# Nanobody mutations against PqqD

The target was PqqD, a bacterial peptide chaperone involved in pyrroloquinoline quinone biosynthesis, and the binder was a 115-residue nanobody.

Target sequence: MPDTSATWRPRLASKARLRWDNVEKRHMLVFPEAALLLNETAAEILKLCDGERTVEEIVNTLAHQFVGTDRTLMAEEVMDLLTRIRTRGLLET

Starting binder: QVQLVESGGGLVQAGGSLRLSCAASGFTIEYSVAAWYRQAPGKEREWVAAITGSRGTTKYADSVKGRFTISRDNAKNTVYLQMNSLKPEDTAVYYCYVRDFNDYWGQGTQVTVSA

Predicted structure:
């Protein structure tokens, strides 16, 4: 399979927004159909999905932020999350 | 509503086998990290095994390596823990954990291994 980690620059769809939830003290992904409470890893990945960074750059940033995490496993987690968000139609095409 | 439901626990003699199931609903476990944890009476919950998202790489605690196998069936939206060569020390409540957009836990299933 082609590796898109060096060329793809994911961006959240315009209908989706990151919001801070003061009650749970956590981020949410809000879109017309729902709001999803996010764990720390998901929130940090989606904060970087602004169309300005490649997947490789996102993984590098997170690997430095989450010291001790295997970079290969982090890359898999980032791509897997992006696939789930894309399946919901929440990434810019 | 996201839900994880464990099943397959029970009483078994030492040396026996059990297979735990964790059925997910309200989301698809494909591409999610899944794990099993256990908690014995009076002890802290401890990690047992994990399986990574799309690659399906497995990792195990040293105490269960070679005896337990974690697996996932994406078509059934279910995570499994095959437990072989069970020991009394494996007696615990076993919890399913899935990491998706959020962290999700099951309610637990009791495993009791008698001498």
């Amino acid at each position: 399979m082609p590796d898109t980690s060096a060329t793809w620059r994911p961006r959240l769809a315009s209908k989706a927004r990151l919001r801070w939830d003061n009650v749970e003290k956590r981020h949410m992904l809000v879109f017309p159909e729902a709001a999803l409470l996010l764990n720390e890893t998901a929130a940090e990945i989606l904060k970087l999905c602004d169309g300005e960074r490649t997947v490789e750059e996102i993984v590098n940033t997170l690997a430095h932020q989450f010291v001790g995490t295997d970079r290969t496993l982090m890359a898999e987690e980032v791509m897997d999350l992006l696939t789930r968000i894309r399946t919901r139609g929440l990434l810019e095409t | 509503q996201v839900q994880l439901v464990e099943s397959g626990g029970g009483l078994v003699q030492a040396g026996g086998s059990l297979r735990l199931s964790c059925a997910a609903s309200g989301f698809t476990i494909e591409y999610s990290v899944a794990a099993w944890y256990r908690q014995a009476p009076g002890k802290e919950r401890e990690w047992v095994a994990a399986i990574t998202g799309s690659r399906g790489t497995t990792k195990y605690a040293d105490s269960v390596k070679g005896r337990f196998t974690i697996s996932r069936d994406n078509a059934k939206n279910t995570v499994y823990l095959q437990m072989n060569s069970l020991k009394p020390e494996d007696t615990a409540v076993y919890y399913c954990y899935v990491r998706d957009f959020n962290d999700y836990w099951g309610q637990g299933t009791q495993v009791t291994v008698s001498a």

The target's site was largely helical. It combined a hydrophobic patch (L36, L38, L81, I85) with acidic E76, E77 and D80, basic R84 and R88, and a polar loop residue, N39. Numbering runs sequentially along each chain rather than following an antibody scheme.

All structures and binding outcomes here were computed, and none was checked by experiment. Each candidate was built on and compared with the incumbent, the best design up to that point. Mutated positions always belong to the binder.

## Candidate 1

The mutations were Y to H at position 31, N to R at 102 and D to Q at 103. In CDR1, Y31 had rested against target D80, T83 and R84. In CDR3, N102 had hydrogen-bonded to target R26 and touched L37, while D103 had hydrogen-bonded to N39.

With these included, binding was expected to fall sharply. No reliable pose emerged. An arginine near target R26 might be repelled, but that effect was not isolated.

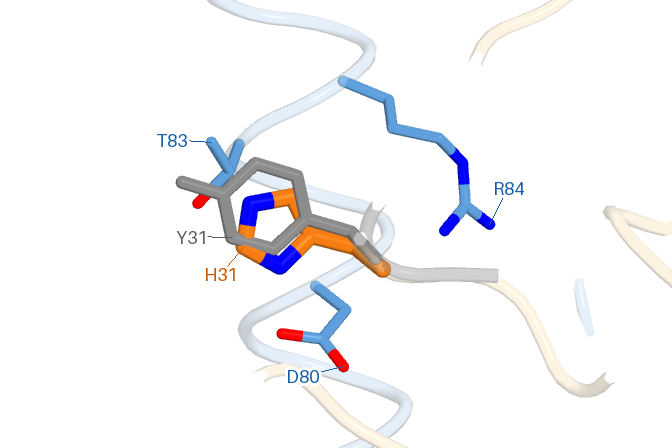
Y to H at position 31, overlaid on the earlier pose near target D80, T83 and R84, with the old side chain gray, the new one orange and target residues blue. Throughout, dashed lines are the polar contacts of just the one model drawn; only those that persist from model to model count as bonds in the text.

## Candidate 2

Y became S at position 31, and F became Y at 101. Y31 had lain across target D80, T83 and R84. F101 had filled the hydrophobic patch, also touching R84 and R88, with its backbone hydrogen-bonded to N39.

The main finding was a weaker predicted interaction. S31 hydrogen-bonded to target R84 but no longer reached D80 or T83. Y101 stayed on the patch, exchanging packing against R88 for a hydrogen bond, and binder N102 lost target L37. The added polar contacts apparently did not repay the lost packing.

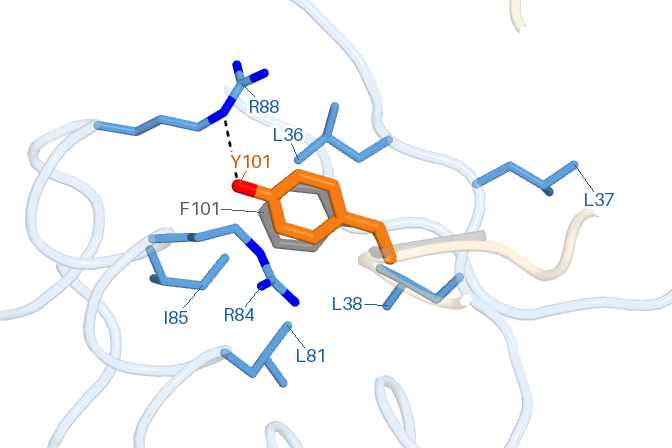
F to Y at position 101, among target L36, L38, L81, R84, I85 and R88.

## Candidate 3

This candidate carried G to Y at position 53 and D to I at 103. G53, in CDR2, had only grazed target E76 and D80; D103 had hydrogen-bonded to N39.

It was flagged for a large predicted affinity loss, and its placement was uncertain. Tyrosine may have crowded the helix, and isoleucine has no side-chain group to hydrogen-bond with target N39.

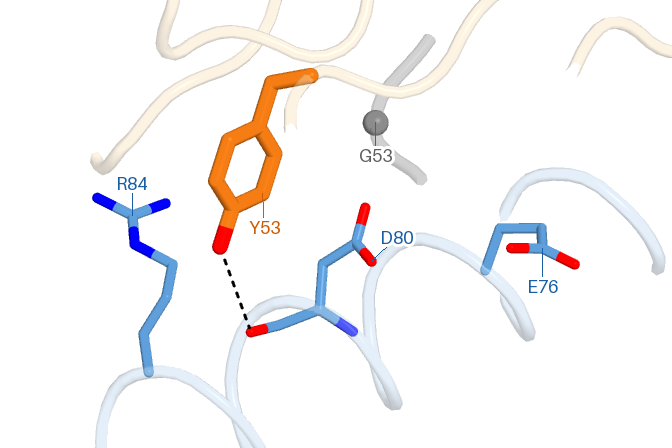
G to Y at position 53, near target E76, D80 and R84.

## Candidate 4

Y became H at position 31, and N became S at 102. Y31 had packed against target D80, T83 and R84, while N102 had contacted R26 and L37.

With both in place, binding was expected to decrease. The pose was too uncertain to interpret, though each smaller side chain plausibly offered less contact.

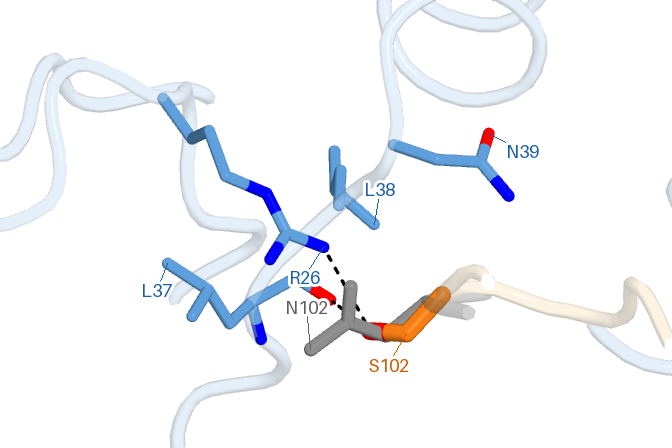
N to S at position 102, near target R26, L37, L38 and N39.

## Candidate 5

The mutations were E to S at position 30 and D to E at 100. E30 had made no consistent target contact. D100 had packed and formed a salt bridge with target R84, and made a backbone hydrogen bond with N39.

The key result was a stronger predicted interaction, and this became the incumbent with both mutations. S30 still had no steady partner. E100 kept the packing on target R84 and gained a backbone hydrogen bond there, but lost the salt bridge and the N39 bond. The longer acid may have sat better beside the arginines, although the contacts did not clearly explain the gain.

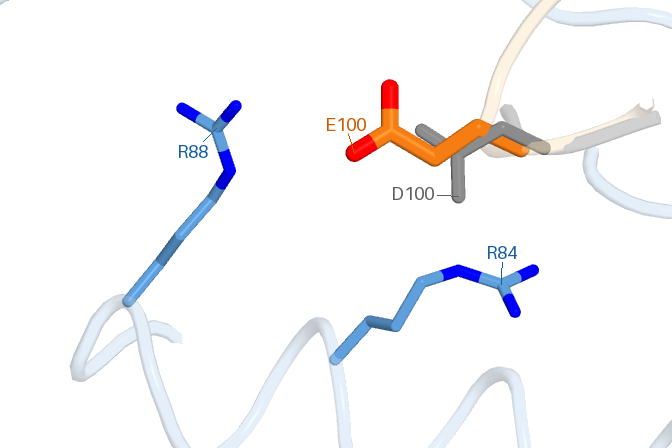
D to E at position 100, beside target R84 and R88.

## Candidate 6

S became Q at position 32, and K became S at 59. S32 had just brushed target R84, and K59 had leaned on L73.

The flag was a steep predicted drop in affinity, with no trustworthy binding geometry. Added bulk at 32 or shorter reach at 59 could have contributed.

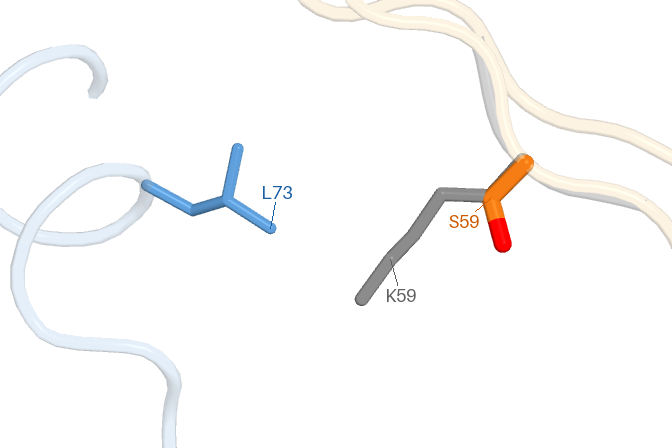
K to S at position 59, overlaid on the earlier pose near target L73.

## Candidate 7

CDR3 received E to K at position 100, F to M at 101 and N to V at 102. E100 had lain against target R84, F101 had covered the hydrophobic patch, and N102 had hydrogen-bonded to R26.

Once these were counted, expected binding fell far below the incumbent's. The complex could not be modelled reliably. Positive charge near target R84 and R88, a missing ring and a missing amide were all plausible costs.

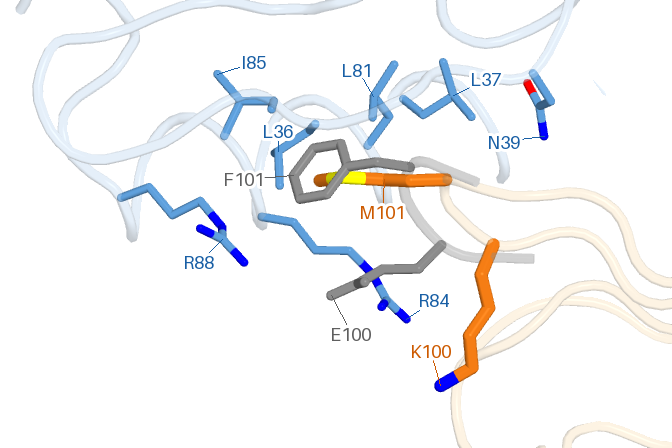
F to M at position 101 and E to K at 100, near target L36, L81, R84, I85 and R88.

## Candidate 8

The mutations were Y to N at position 31, S to F at 54 and E to D at 100. Y31 had packed on target D80, T83 and R84; S54 had hydrogen-bonded with E76 and D80; E100 had touched R84.

What stood out was a much weaker predicted interaction, with no dependable pose. The starting design had accommodated D100, so the lost ring at 31 and the bulk at 54 seemed likelier causes.

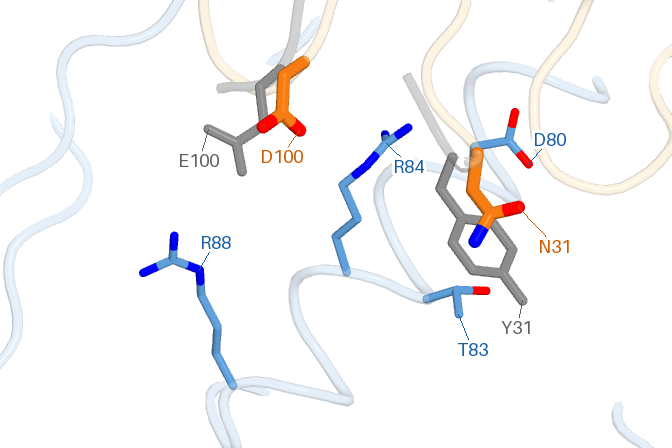
Y to N at position 31 and E to D at 100, near target D80, T83, R84 and R88.

## Candidate 9

S became N at position 54, E became Y at 100, and D became S at 103. S54 had bonded with target E76 and D80, E100 with R84, and D103 with N39.

This set was flagged for a major predicted affinity loss. Its docking was unresolved, leaving the cause open, though all three main contact regions had been altered together.

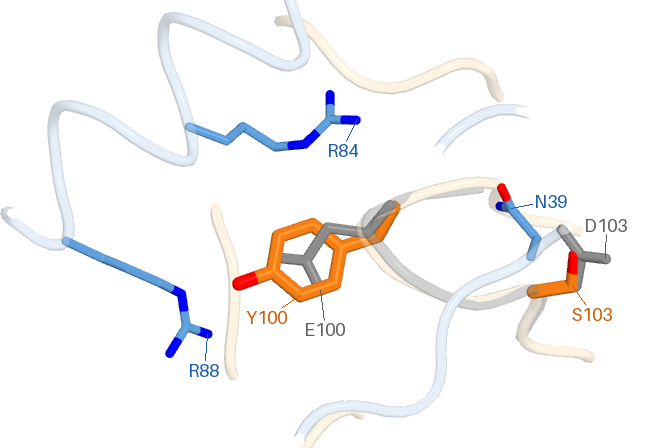
E to Y at position 100 and D to S at 103, overlaid on the earlier pose near target N39, R84 and R88.

## Candidate 10

This candidate carried Y to H at position 31 and E to S at 100. Both original residues had packed against target R84, and Y31 also against D80 and T83.

Taking both into account, binding was expected to decline. H31 kept D80 and T83 and added a hydrogen bond to D80. S100 hydrogen-bonded to R84 and made a backbone bond with N39, while binder F101 lost one with N39. Neither new residue packed on target R84, suggesting that covering this arginine mattered more than extra hydrogen bonds.

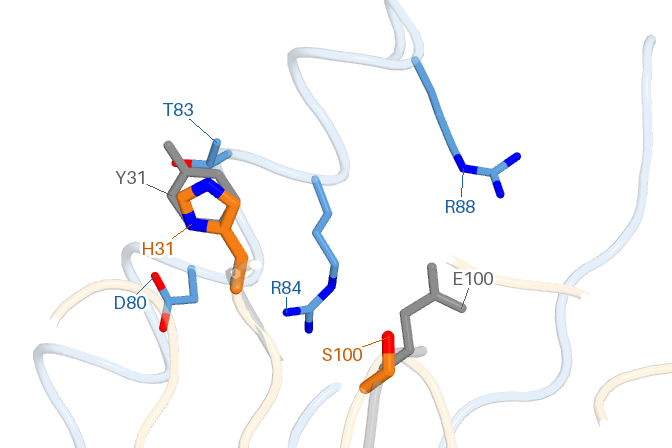
Y to H at position 31 and E to S at 100, beside target D80, T83, R84 and R88.

## Candidate 11

The mutations were S to A at position 54, F to Y at 101 and D to P at 103. S54 had bonded with target E76 and D80, F101 had occupied the hydrophobic patch, and D103 had bonded to N39.

The takeaway was a greatly weakened predicted interaction, without a credible pose. Y101 had docked in candidate 2, which cast suspicion on the other mutations. Proline in particular could have distorted CDR3.

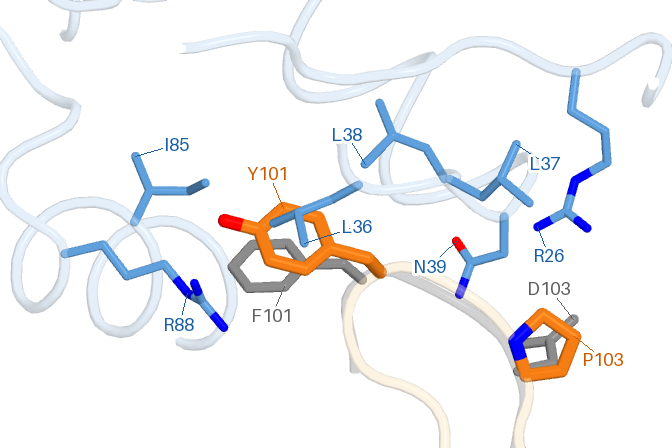
F to Y at position 101 and D to P at 103, overlaid on the earlier pose near target L36, L38, N39, I85 and R88.

## Candidate 12

R became Y at position 99, and F became L at 101. R99 had formed a salt bridge with target E77, and F101 had spanned the hydrophobic patch.

The flag was a large predicted loss of affinity. Y99 hydrogen-bonded to target N39, E77 and the A42 backbone and packed on T41, but the salt bridge was gone. L101 kept L38, I85 and R88 while losing L36, L81 and R84. Binder E100 gained a salt bridge with R88, but CDR1 and CDR2 shed contacts. An underfilled patch and the missing charge probably outweighed the gains.

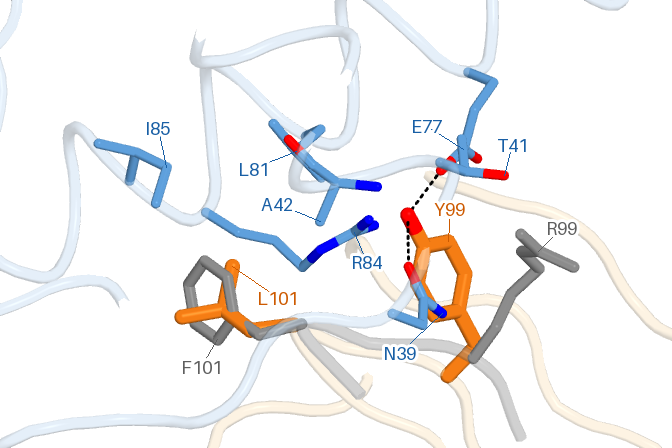
F to L at position 101 and R to Y at 99, among target N39, T41, E77, L81, R84 and I85.

## Candidate 13

S became Y at position 32, and D became E at 103. S32 had scarcely contacted target R84; D103 had packed against and hydrogen-bonded to N39.

With this pair, binding was expected to drop steeply, and no firm pose was found. Either larger side chain may have exceeded the available room.

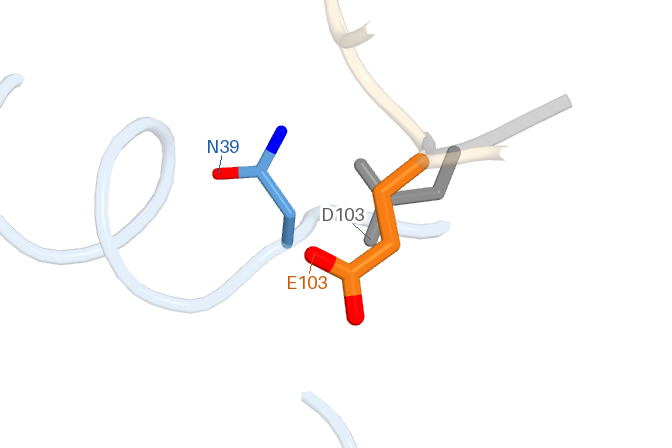
D to E at position 103, near target N39.

## Candidate 14

The mutations were S to G at position 54, R to K at 99 and D to N at 103. S54 had bonded with target E76 and D80, R99 had paired with E77, and D103 had bonded to N39.

The notable result was a stronger predicted interaction, and all three passed into the new incumbent. K99 kept the E77 salt bridge, packed on target N39 and T41, and hydrogen-bonded to T41. N103 preserved the N39 contacts without a charge. G54 retained only a backbone bond with D80, and binder K59 left target L73. A closer fit around N39 was a plausible reason, though no single mutation could be credited.

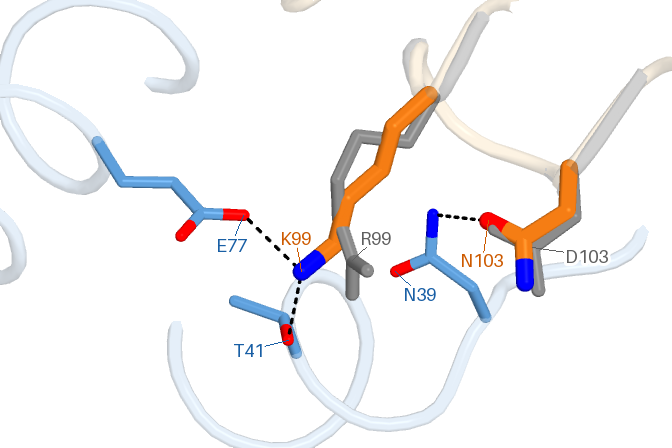
R to K at position 99 and D to N at 103, beside target N39, T41 and E77.

## Candidate 15

K became R at position 99, N became G at 102, and N became Q at 103. K99 had engaged target N39, T41 and E77; N102 had contacted R26 and L37; N103 had bonded to N39.

This was flagged for a severe predicted affinity loss, with the orientation left uncertain. Earlier incumbents had carried R99, so removing the side chain at 102 or lengthening it at 103 seemed more suspect.

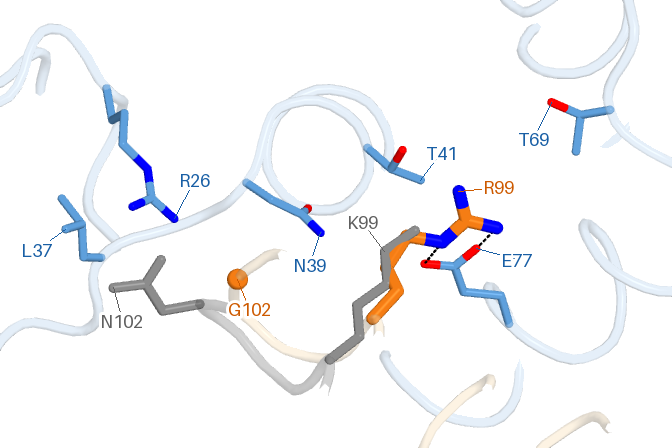
K to R at position 99 and N to G at 102, near target R26, L37, N39, T41 and E77.

## Candidate 16

This candidate carried S to E at position 32, F to D at 101 and N to Y at 103. S32 had skimmed target R84, F101 had filled the hydrophobic patch, and N103 had bonded to N39.

Once these were included, expected binding decreased greatly. No convincing complex was modelled. Burying aspartate among the target's leucines would probably be costly, though the other mutations may also have mattered.

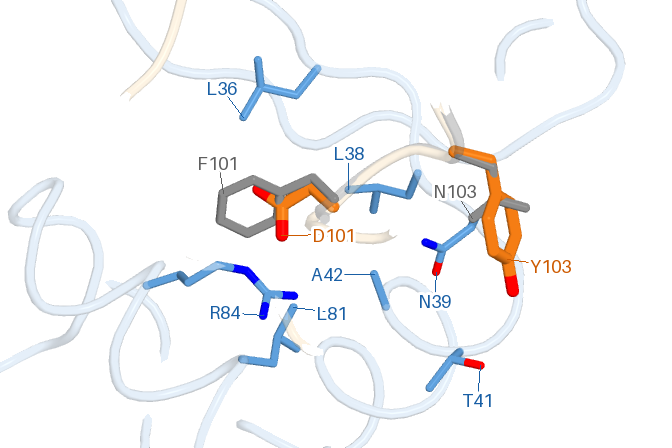
F to D at position 101 and N to Y at 103, overlaid on the earlier pose near target L36, L38, N39, L81 and R84.

## Candidate 17

G became L at position 54, and R became Y at 55. G54 had made a backbone hydrogen bond with target D80; R55 had made one with E76 and packed against it.

The upshot was a far weaker predicted interaction and an unreliable pose. Two bulky, uncharged residues likely suited this acidic stretch of helix poorly.

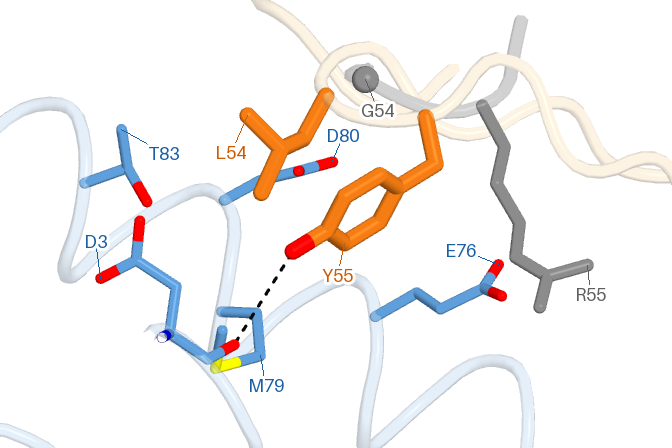
G to L at position 54 and R to Y at 55, near target E76, M79, D80 and T83.

## What the target wants from a binder

Candidate 14 was the best design overall, carrying S30, G54, K99, E100 and N103. It was predicted to bind far better than the start, and its interface was modelled with moderate confidence.

Final binder: QVQLVESGGGLVQAGGSLRLSCAASGFTISYSVAAWYRQAPGKEREWVAAITGGRGTTKYADSVKGRFTISRDNAKNTVYLQMNSLKPEDTAVYYCYVKEFNNYWGQGTQVTVSA

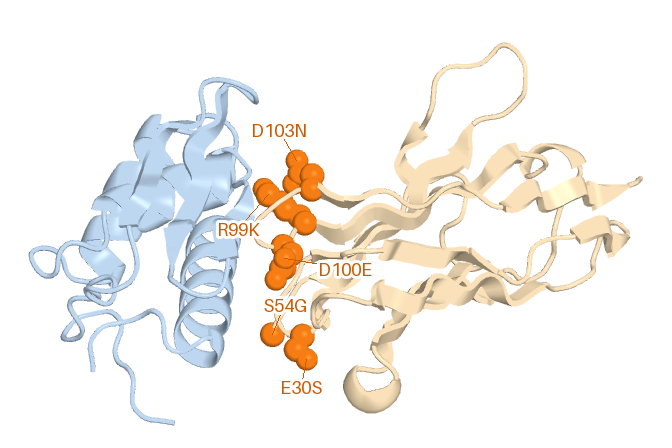
The final complex, with the target pale blue, the binder pale orange and side chains that differ from the start as orange spheres.

Mutations always came in groups, so preferences at individual positions remain inferences. The predictions favored phenylalanine at binder position 101, covering target L36, L38, L81 and I85, with its backbone bonded to N39. Around it, they favored lysine at 99 for target E77 and T41, and glutamate at 100, which in the final model packed on R84 and formed a salt bridge with R88. Asparagines suited 102, facing target R26 and L37, and 103, facing N39.

Outside CDR3, they favored tyrosine at 31 across target D80, T83 and R84, glycine or serine at 54 beside D80, and binder T52 and R55 against E76.

They disfavored candidates that added bulk at binder positions 32, 53, 54 or 103, replaced the rings at 31 or 101, or removed the charges at 99 or 100. Extra hydrogen bonds gained at the expense of packing also tended to accompany weaker predicted binding.